# Minibinder mutations against a PAS domain S-box protein

The target was a PAS domain S-box protein from Methanomicrobiales.

Target sequence: MKPKMEGYCEEIINFLPDATFVIDLDGKVIAWNHALENITGVTASQMLGKGNYAYAIPFYGERKPMLSNLILLPDEEIEKRYNHINRDGDTLVVDIFIPSFGKDGTYFWAKASPLYDPGGNVVGAIETIRDITDRVKAENEIKKNCSTFGGDY

Starting binder: MLTKEELKEWIKLLRELYEQRKESPGSGEAVEEVFDELIEFLEAVANNPEYQAMLKLLFKILKSYFR

None of these binders was made or tested, so every structure and binding effect here is a computed prediction.

## Helices 1 and 2 against the target's helical face

The first variant, Phe41→Trp in the binder's helix 2, was predicted to be advantageous and became the incumbent. Phenylalanine had rested against the target's Tyr8, while tryptophan also reached Met5 and Ile12. The larger ring probably covered more of this hydrophobic patch, outweighing a lost contact between binder Lys60 and target Asp117.

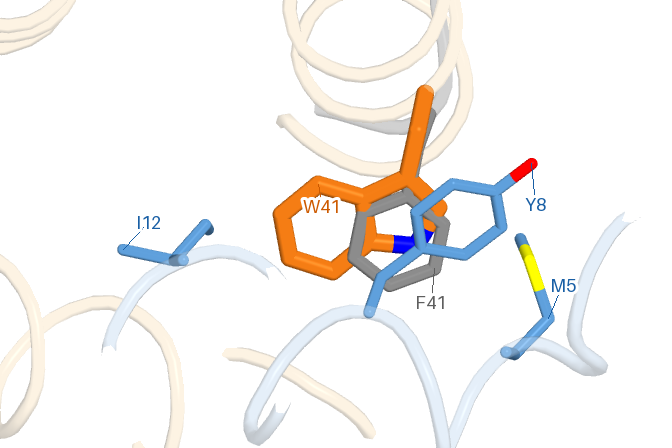
Phe41→Trp beside target Met5, Tyr8 and Ile12, with the old side chain gray, the new one orange and target residues blue. Only one of the repeated predictions is pictured each time, with dashes for its possible hydrogen bonds; the text follows the consensus of the predictions, so the two can differ.

Leu17→Val and Tyr18→Thr in helix 1, with Val31→Tyr in helix 2, were predicted to be tolerated without gain, so the incumbent stayed. All three positions still touched the target's Phe15, and Val17 kept target Leu16. Binder Phe35 lost Phe15, among other losses, but the retained contacts apparently sufficed.

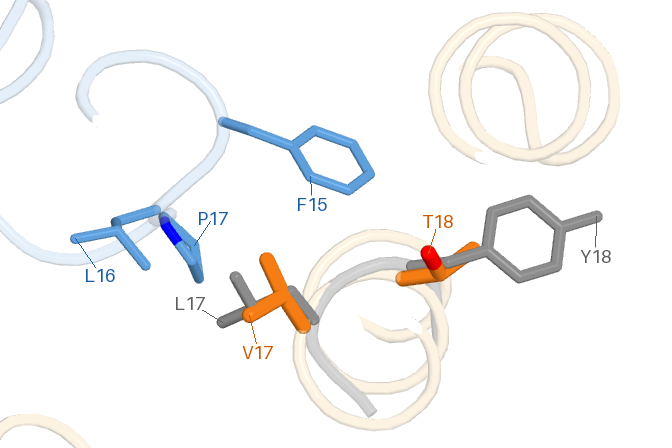
Leu17→Val and Tyr18→Thr with target Phe15, Leu16 and Pro17.

Phe35→Arg, alone in helix 2, was predicted to be severely damaging and was dropped. The original ring had lain against the target's Phe15, and with arginine no reliable binding arrangement emerged. A charged side chain was probably a poor fit for this nonpolar cluster.

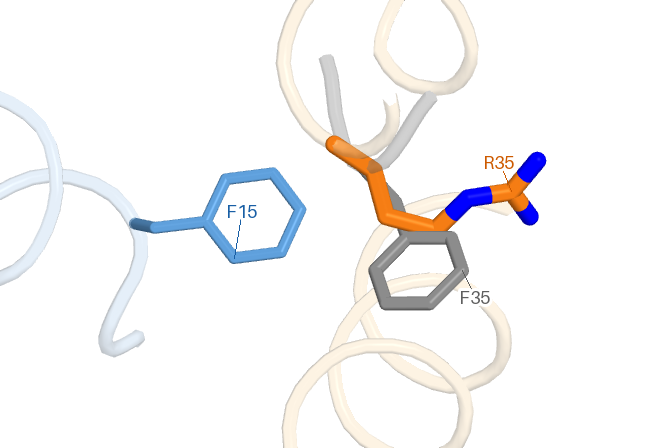
Phe35→Arg next to target Phe15.

The next variant combined Leu17→Tyr, Val34→Ser in helix 2 and Leu62→Met in helix 3, and was discarded as highly damaging in the prediction. Leu17 had contacted the target's Phe15 and Leu16, Val34 its Glu11 and Phe15, and Leu62 had only grazed its Ile12 and Leu16. The variant could not be placed with confidence. Crowding at 17 or lost hydrophobic surface at 34 might explain that.

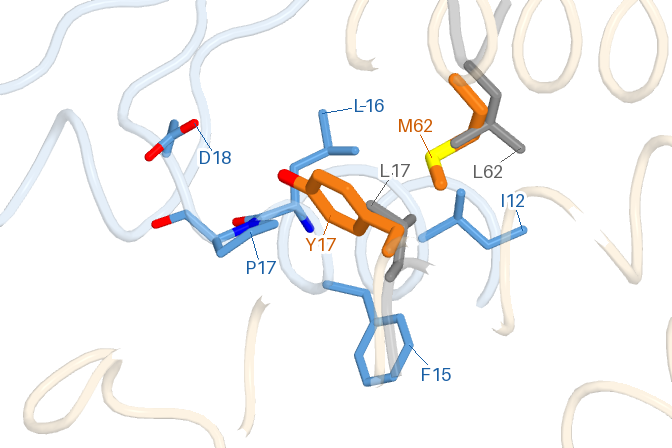
Leu17→Tyr and Leu62→Met laid onto the earlier design's pose, near target Ile12, Phe15 and Leu16.

Glu37→Gln in helix 2 was predicted to be neutral and was not kept. Glutamate had sat near the like-charged Glu11 of the target, whereas glutamine just brushed target Tyr8. Since removing the charge brought no clear benefit, the repulsion probably cost little.

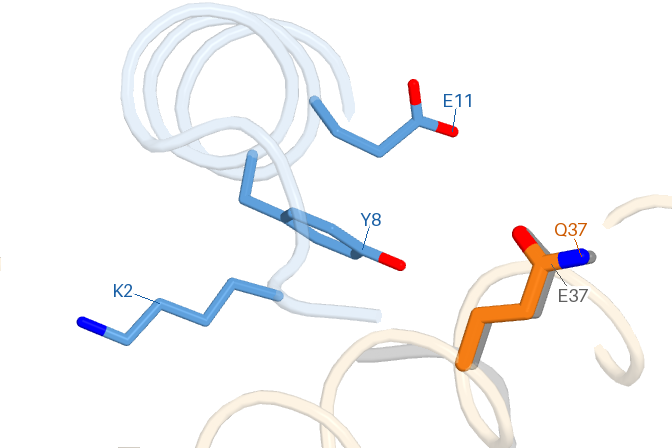
Glu37→Gln with target Lys2, Tyr8 and Glu11.

For Leu38→Met in helix 2, the prediction was damaging, and leucine stayed. Leucine had touched the target's Tyr8, Glu11, Ile12 and Phe15, and methionine kept all but Tyr8. New contacts from binder Leu57 to target Ile30 and binder Arg67 to target Tyr116 did not compensate. A slender, flexible chain may have filled this site less snugly.

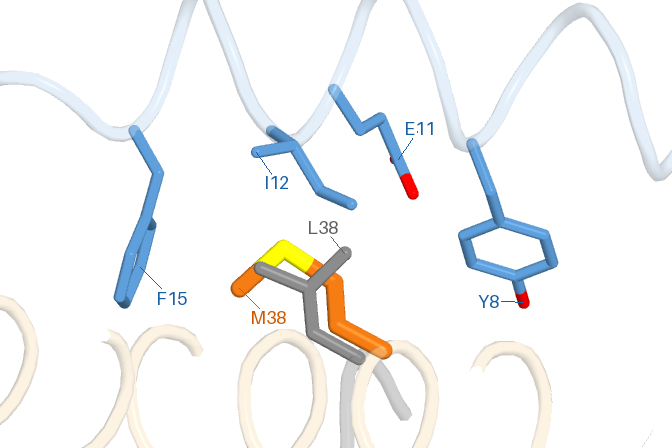
Leu38→Met among target Tyr8, Glu11, Ile12 and Phe15.

Glu37→Leu, Trp41→Leu and, at the binder's C-terminus, Arg67→Tyr were together predicted to be very damaging and were rejected. No dependable complex was modelled. Trp41 had covered the target's Met5, Tyr8 and Ile12, Arg67 had made a backbone hydrogen bond with its Lys111, and Glu37 had neighboured its Glu11. Shrinking position 41 was a plausible cause, given the earlier gain from enlarging it, but was not tested alone.

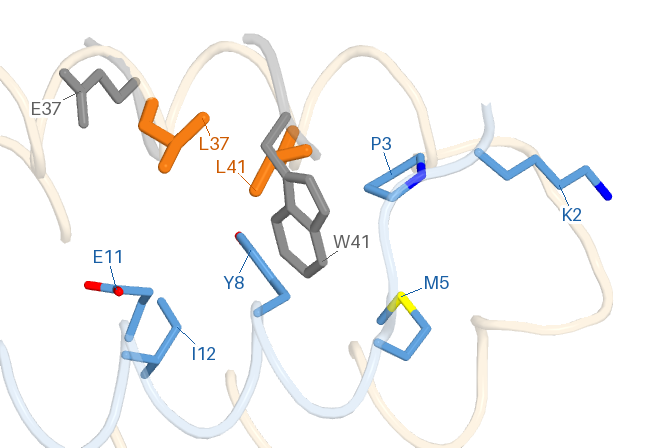
Trp41→Leu and Glu37→Leu near target Met5, Tyr8, Glu11 and Ile12.

The incumbent also survived Leu17→Tyr with Glu37→Asp and Leu38→Ile, a set predicted to be severely damaging. Its position on the target was uncertain. Both leucines had bordered the target's Phe15, so a bulky ring at 17 or a β-branched chain at 38 could have disturbed that region. Aspartate retained the negative charge that had sat near target Glu11.

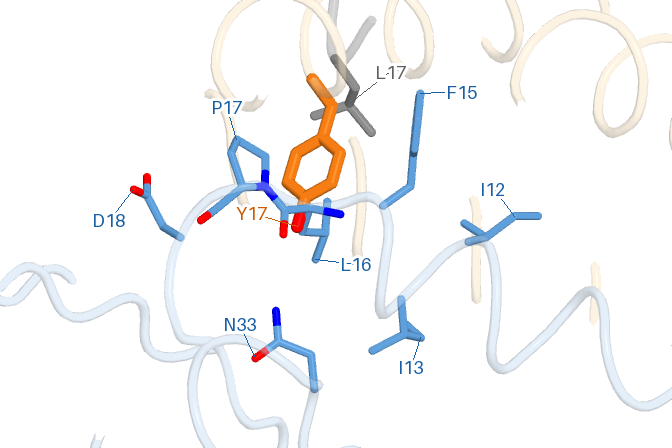
Leu17→Tyr laid onto the earlier design's pose, near target Phe15, Leu16 and Pro17.

## Helix 3 and the target's Asp18 loop

Glu37→Asp and Glu40→Ala in helix 2, plus Tyr65→Phe in helix 3, were predicted to be strongly damaging and were not adopted. Glu37 had been near the target's Glu11, and Glu40 had no consistent partner. Tyr65, however, had nestled against the target's Leu16, Pro17, Asp18 and Ile126, hydrogen bonding to Asp18's side chain and backbone and, through its own backbone, to Lys111. The variant had no trustworthy pose, perhaps because phenylalanine lacks the hydroxyl for bonding to Asp18.

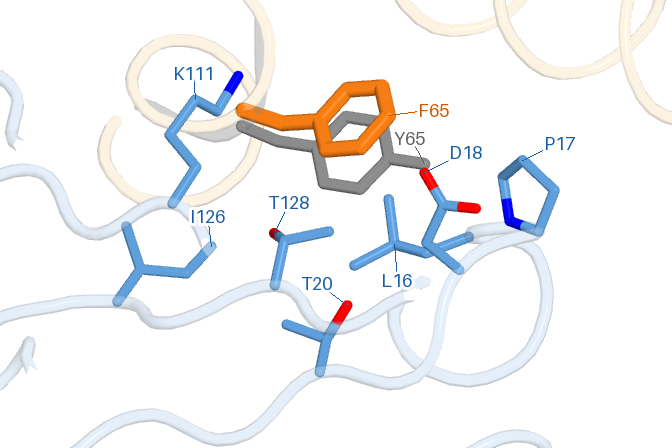
Tyr65→Phe laid onto the earlier design's pose, with target Leu16, Pro17, Asp18 and Ile126.

A variant carrying Leu17→Phe, Glu40→Asp and Tyr65→Val was predicted to be very damaging and was set aside. Again no convincing complex formed. Valine offered neither ring nor hydroxyl to the target's Asp18 loop, while phenylalanine added bulk where leucine had met target Phe15 and Leu16. Either looked a likelier cause than the mutation at 40, which had been largely clear of the target.

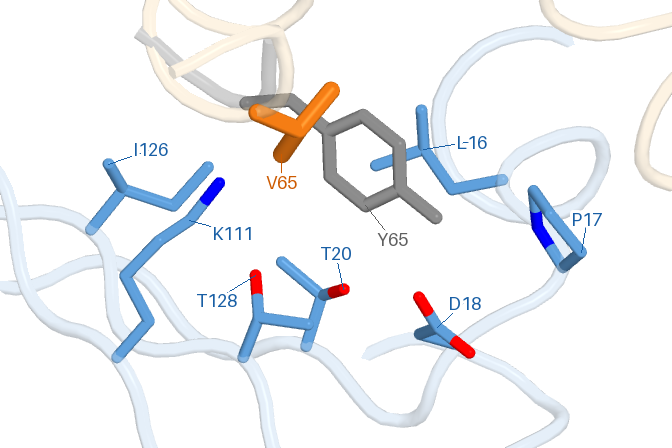
Tyr65→Val laid onto the earlier design's pose, with target Leu16, Pro17, Asp18 and Ile126.

## Around the target's Ile12 and Leu115

Trp10→Phe in helix 1, Val34→Thr and Ser64→Ala in helix 3 were predicted to be advantageous, and all three entered the incumbent. Phe10 preserved the contact with the target's Ile12, which binder Leu14 now also reached. Thr34 kept target Phe15 but not Glu11, and binder Trp41 lost target Met5. Ser64 had made hydrogen bonds involving the target's Ser113 and Pro114, whereas alanine leaned on its Leu115 and Ile126. A helix-favoring methyl group may have suited those nonpolar strand residues, though the credit belonged to the set.

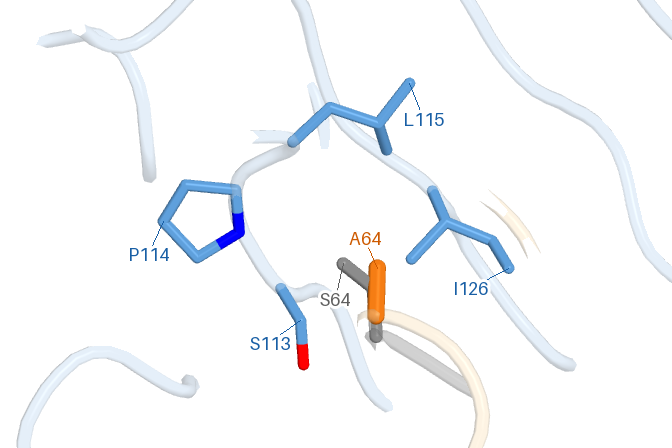
Ser64→Ala with target Ser113, Pro114, Leu115 and Ile126.

Phe10→Arg, with Leu57→Met and Leu62→Phe in helix 3, came out as severely damaging in the prediction and went no further. Phe10 had touched the target's Ile12, while Leu57 had skimmed its Ile30 and Leu115, and Leu62 its Ile12 and Leu16. No confident placement was found. Charge beside Ile12 or extra bulk at 62 could have been responsible.

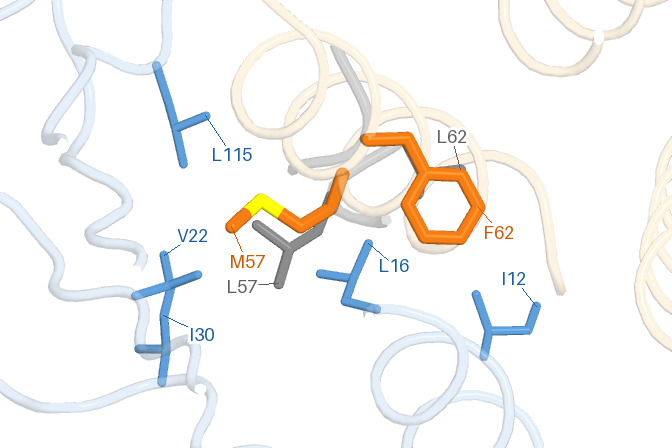
Leu57→Met and Leu62→Phe near target Ile12, Leu16, Ile30 and Leu115.

Combining Phe35→Leu, Leu38→Ile and Tyr65→Glu was predicted to be highly damaging, leaving the incumbent unchanged. The binder shifted on the target. Leu35 still met the target's Phe15, but Ile38 exchanged Phe15 for Tyr8. Glu65 formed a salt bridge with target Arg130, yet lost tyrosine's hydrogen bond to Asp18 and its contacts with Leu16, Ile126 and Thr128. It also put a negative charge beside Asp18, a probable part of the penalty.

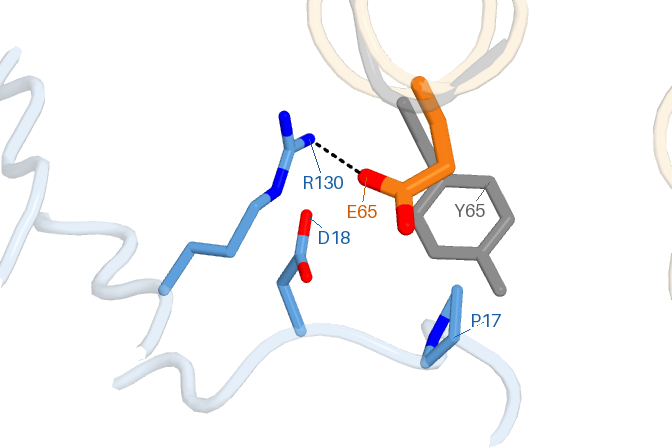
Tyr65→Glu with target Pro17, Asp18 and Arg130, the old binder laid onto the new pose.

Three helix 3 mutations, Tyr51→Pro, Leu57→Val and Leu58→Glu, were predicted to be damaging and were not retained. Proline lost the target's Met5, and valine lost leucine's faint contacts with target Ile30 and Leu115. Leu58 had sat against the target's Cys9, Ile12 and Ile13; glutamate kept the first two and hydrogen bonded to Ile13's backbone. That bond probably could not repay placing a charge on a hydrophobic surface, and proline may have strained the helix.

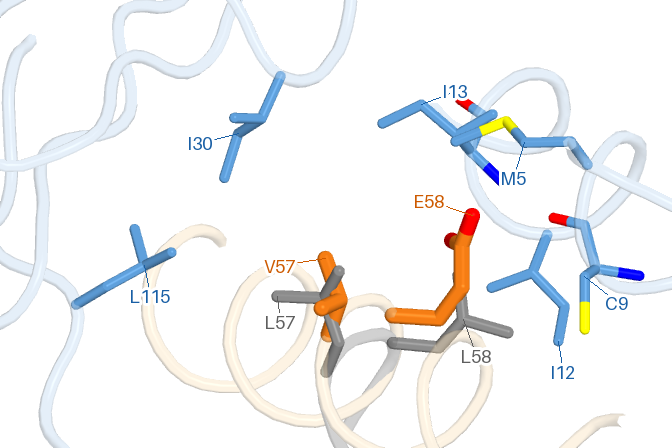
Leu58→Glu and Leu57→Val near target Cys9, Ile12, Ile13, Ile30 and Leu115.

The prediction for Leu17→Val, with Tyr51→Leu and Lys60→Gln in helix 3, was advantageous, making this the new incumbent. Val17 retained the target's Phe15 and Leu16, and Leu51 retained its Met5. Lysine had lain along target Leu115, Tyr116 and Asp117, while glutamine only brushed the first two. Elsewhere, binder Ile61 gained target Leu115, and binder Tyr65 gained hydrogen bonds to Asp18's backbone and to Lys111. Binder Ala64 lost its strand contacts, however, and binder Arg21 its bond to target Phe15's backbone. Helix 3 may have seated better, but the contacts did not single out a mutation.

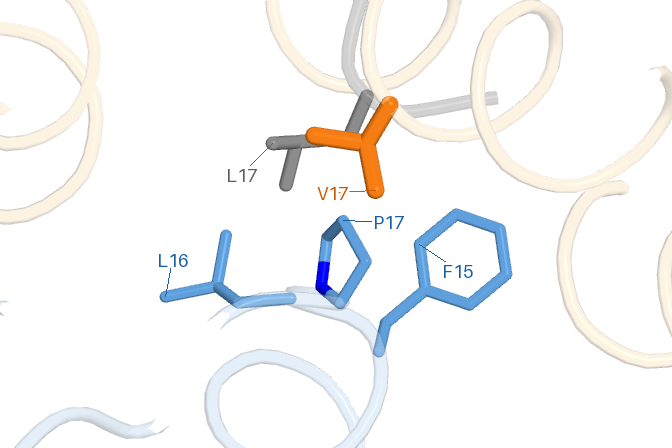
Leu17→Val with target Phe15, Leu16 and Pro17.

## Helix 2 and its neighbours around the target's Phe15

Phe35→Ile, Glu37→Tyr and, in helix 3, Ile61→Met were predicted to be severely damaging and were rejected. Ile35 still touched the target's Phe15. Tyr37 replaced the repulsion from target Glu11 with a hydrogen bond and also contacted Tyr8. Met61 added target Ile126 to Ile13, Val22 and Leu115. These apparent gains did not explain the result, although binder Leu58 lost target Ile13, binder Thr34 lost target Glu11, and the missing ring at 35 may have mattered.

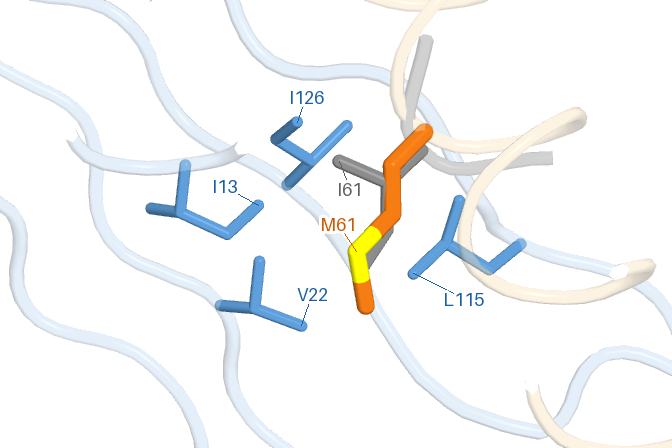
Ile61→Met among target Ile13, Val22, Leu115 and Ile126.

Next came Tyr18→Ile, Phe35→Leu and, in helix 2, Val45→Leu, a combination predicted to be strongly damaging and not carried forward. Ile18 scarcely reached the target's Phe15, which tyrosine had contacted. Leu35 touched both Phe15 and target Ile12, and Leu45 kept target Met5. Binder Thr34 lost Phe15, and binder Phe10 lost Ile12. Removing two aromatic rings around Phe15 may have loosened that cluster.

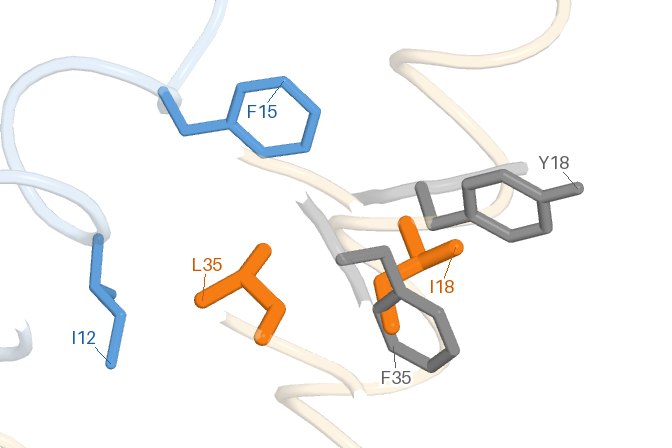
Phe35→Leu and Tyr18→Ile with target Ile12 and Phe15.

Leu38→Phe was predicted to be tolerated, with no clear change, so the incumbent kept leucine. The ring added the target's Tyr8 to Glu11, Ile12 and Phe15, and binder Arg21 regained its hydrogen bond. Meanwhile, binder Phe10 lost target Ile12 and binder Phe35 lost target Phe15, so gains and losses apparently cancelled.

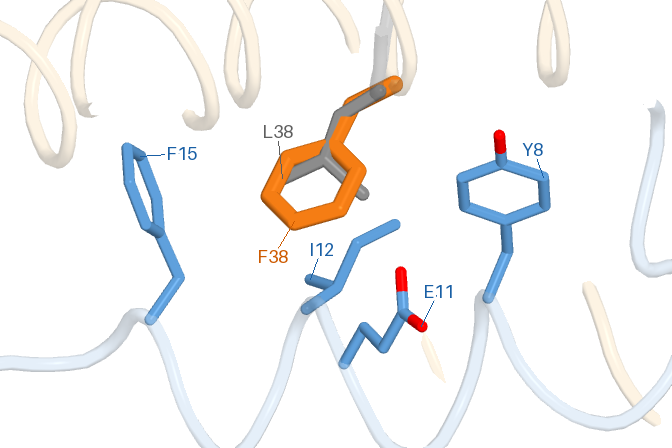
Leu38→Phe among target Tyr8, Glu11, Ile12 and Phe15.

## The interface as a whole

The best design carried Trp10→Phe, Leu17→Val, Val34→Thr, Phe41→Trp, Tyr51→Leu, Lys60→Gln and Ser64→Ala. It was predicted to be far better than the start, with a confidently modelled interface.

Final binder: MLTKEELKEFIKLLREVYEQRKESPGSGEAVEETFDELIEWLEAVANNPELQAMLKLLFQILKAYFR

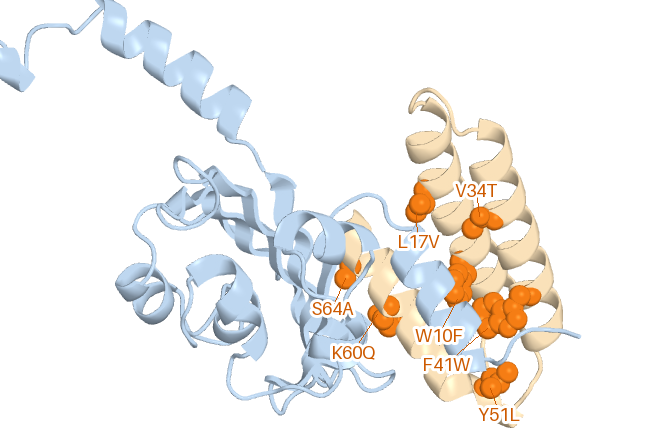
The final complex, with the target pale blue, the binder pale orange and side chains that differ from the start as orange spheres.

The predictions favored hydrophobic coverage of the target's helical face from Met5 to Phe15. The clearest evidence came from single mutations in the binder: tryptophan over phenylalanine at 41, phenylalanine over arginine at 35, and leucine or phenylalanine over methionine at 38. Neutralizing binder Glu37 made little difference.

Combined mutations gave more tentative guidance. Around the target's Phe15, they favored an aromatic at binder position 35 and leucine or valine at 17. Nearby, they favored an aromatic at 10 against target Ile12 and leucine at 58 against target Cys9, Ile12 and Ile13. Binder Ile61 bridged to the target's strands, and binder Tyr65 supplied both a ring and a hydroxyl to its Asp18 loop.

The things to avoid, by these predictions, were charges at binder positions 10, 35 and 58, aromatics at 17, isoleucine at 38, a small side chain at 41 and replacement of Tyr65. Of these, only the charge at 35 was tested in isolation.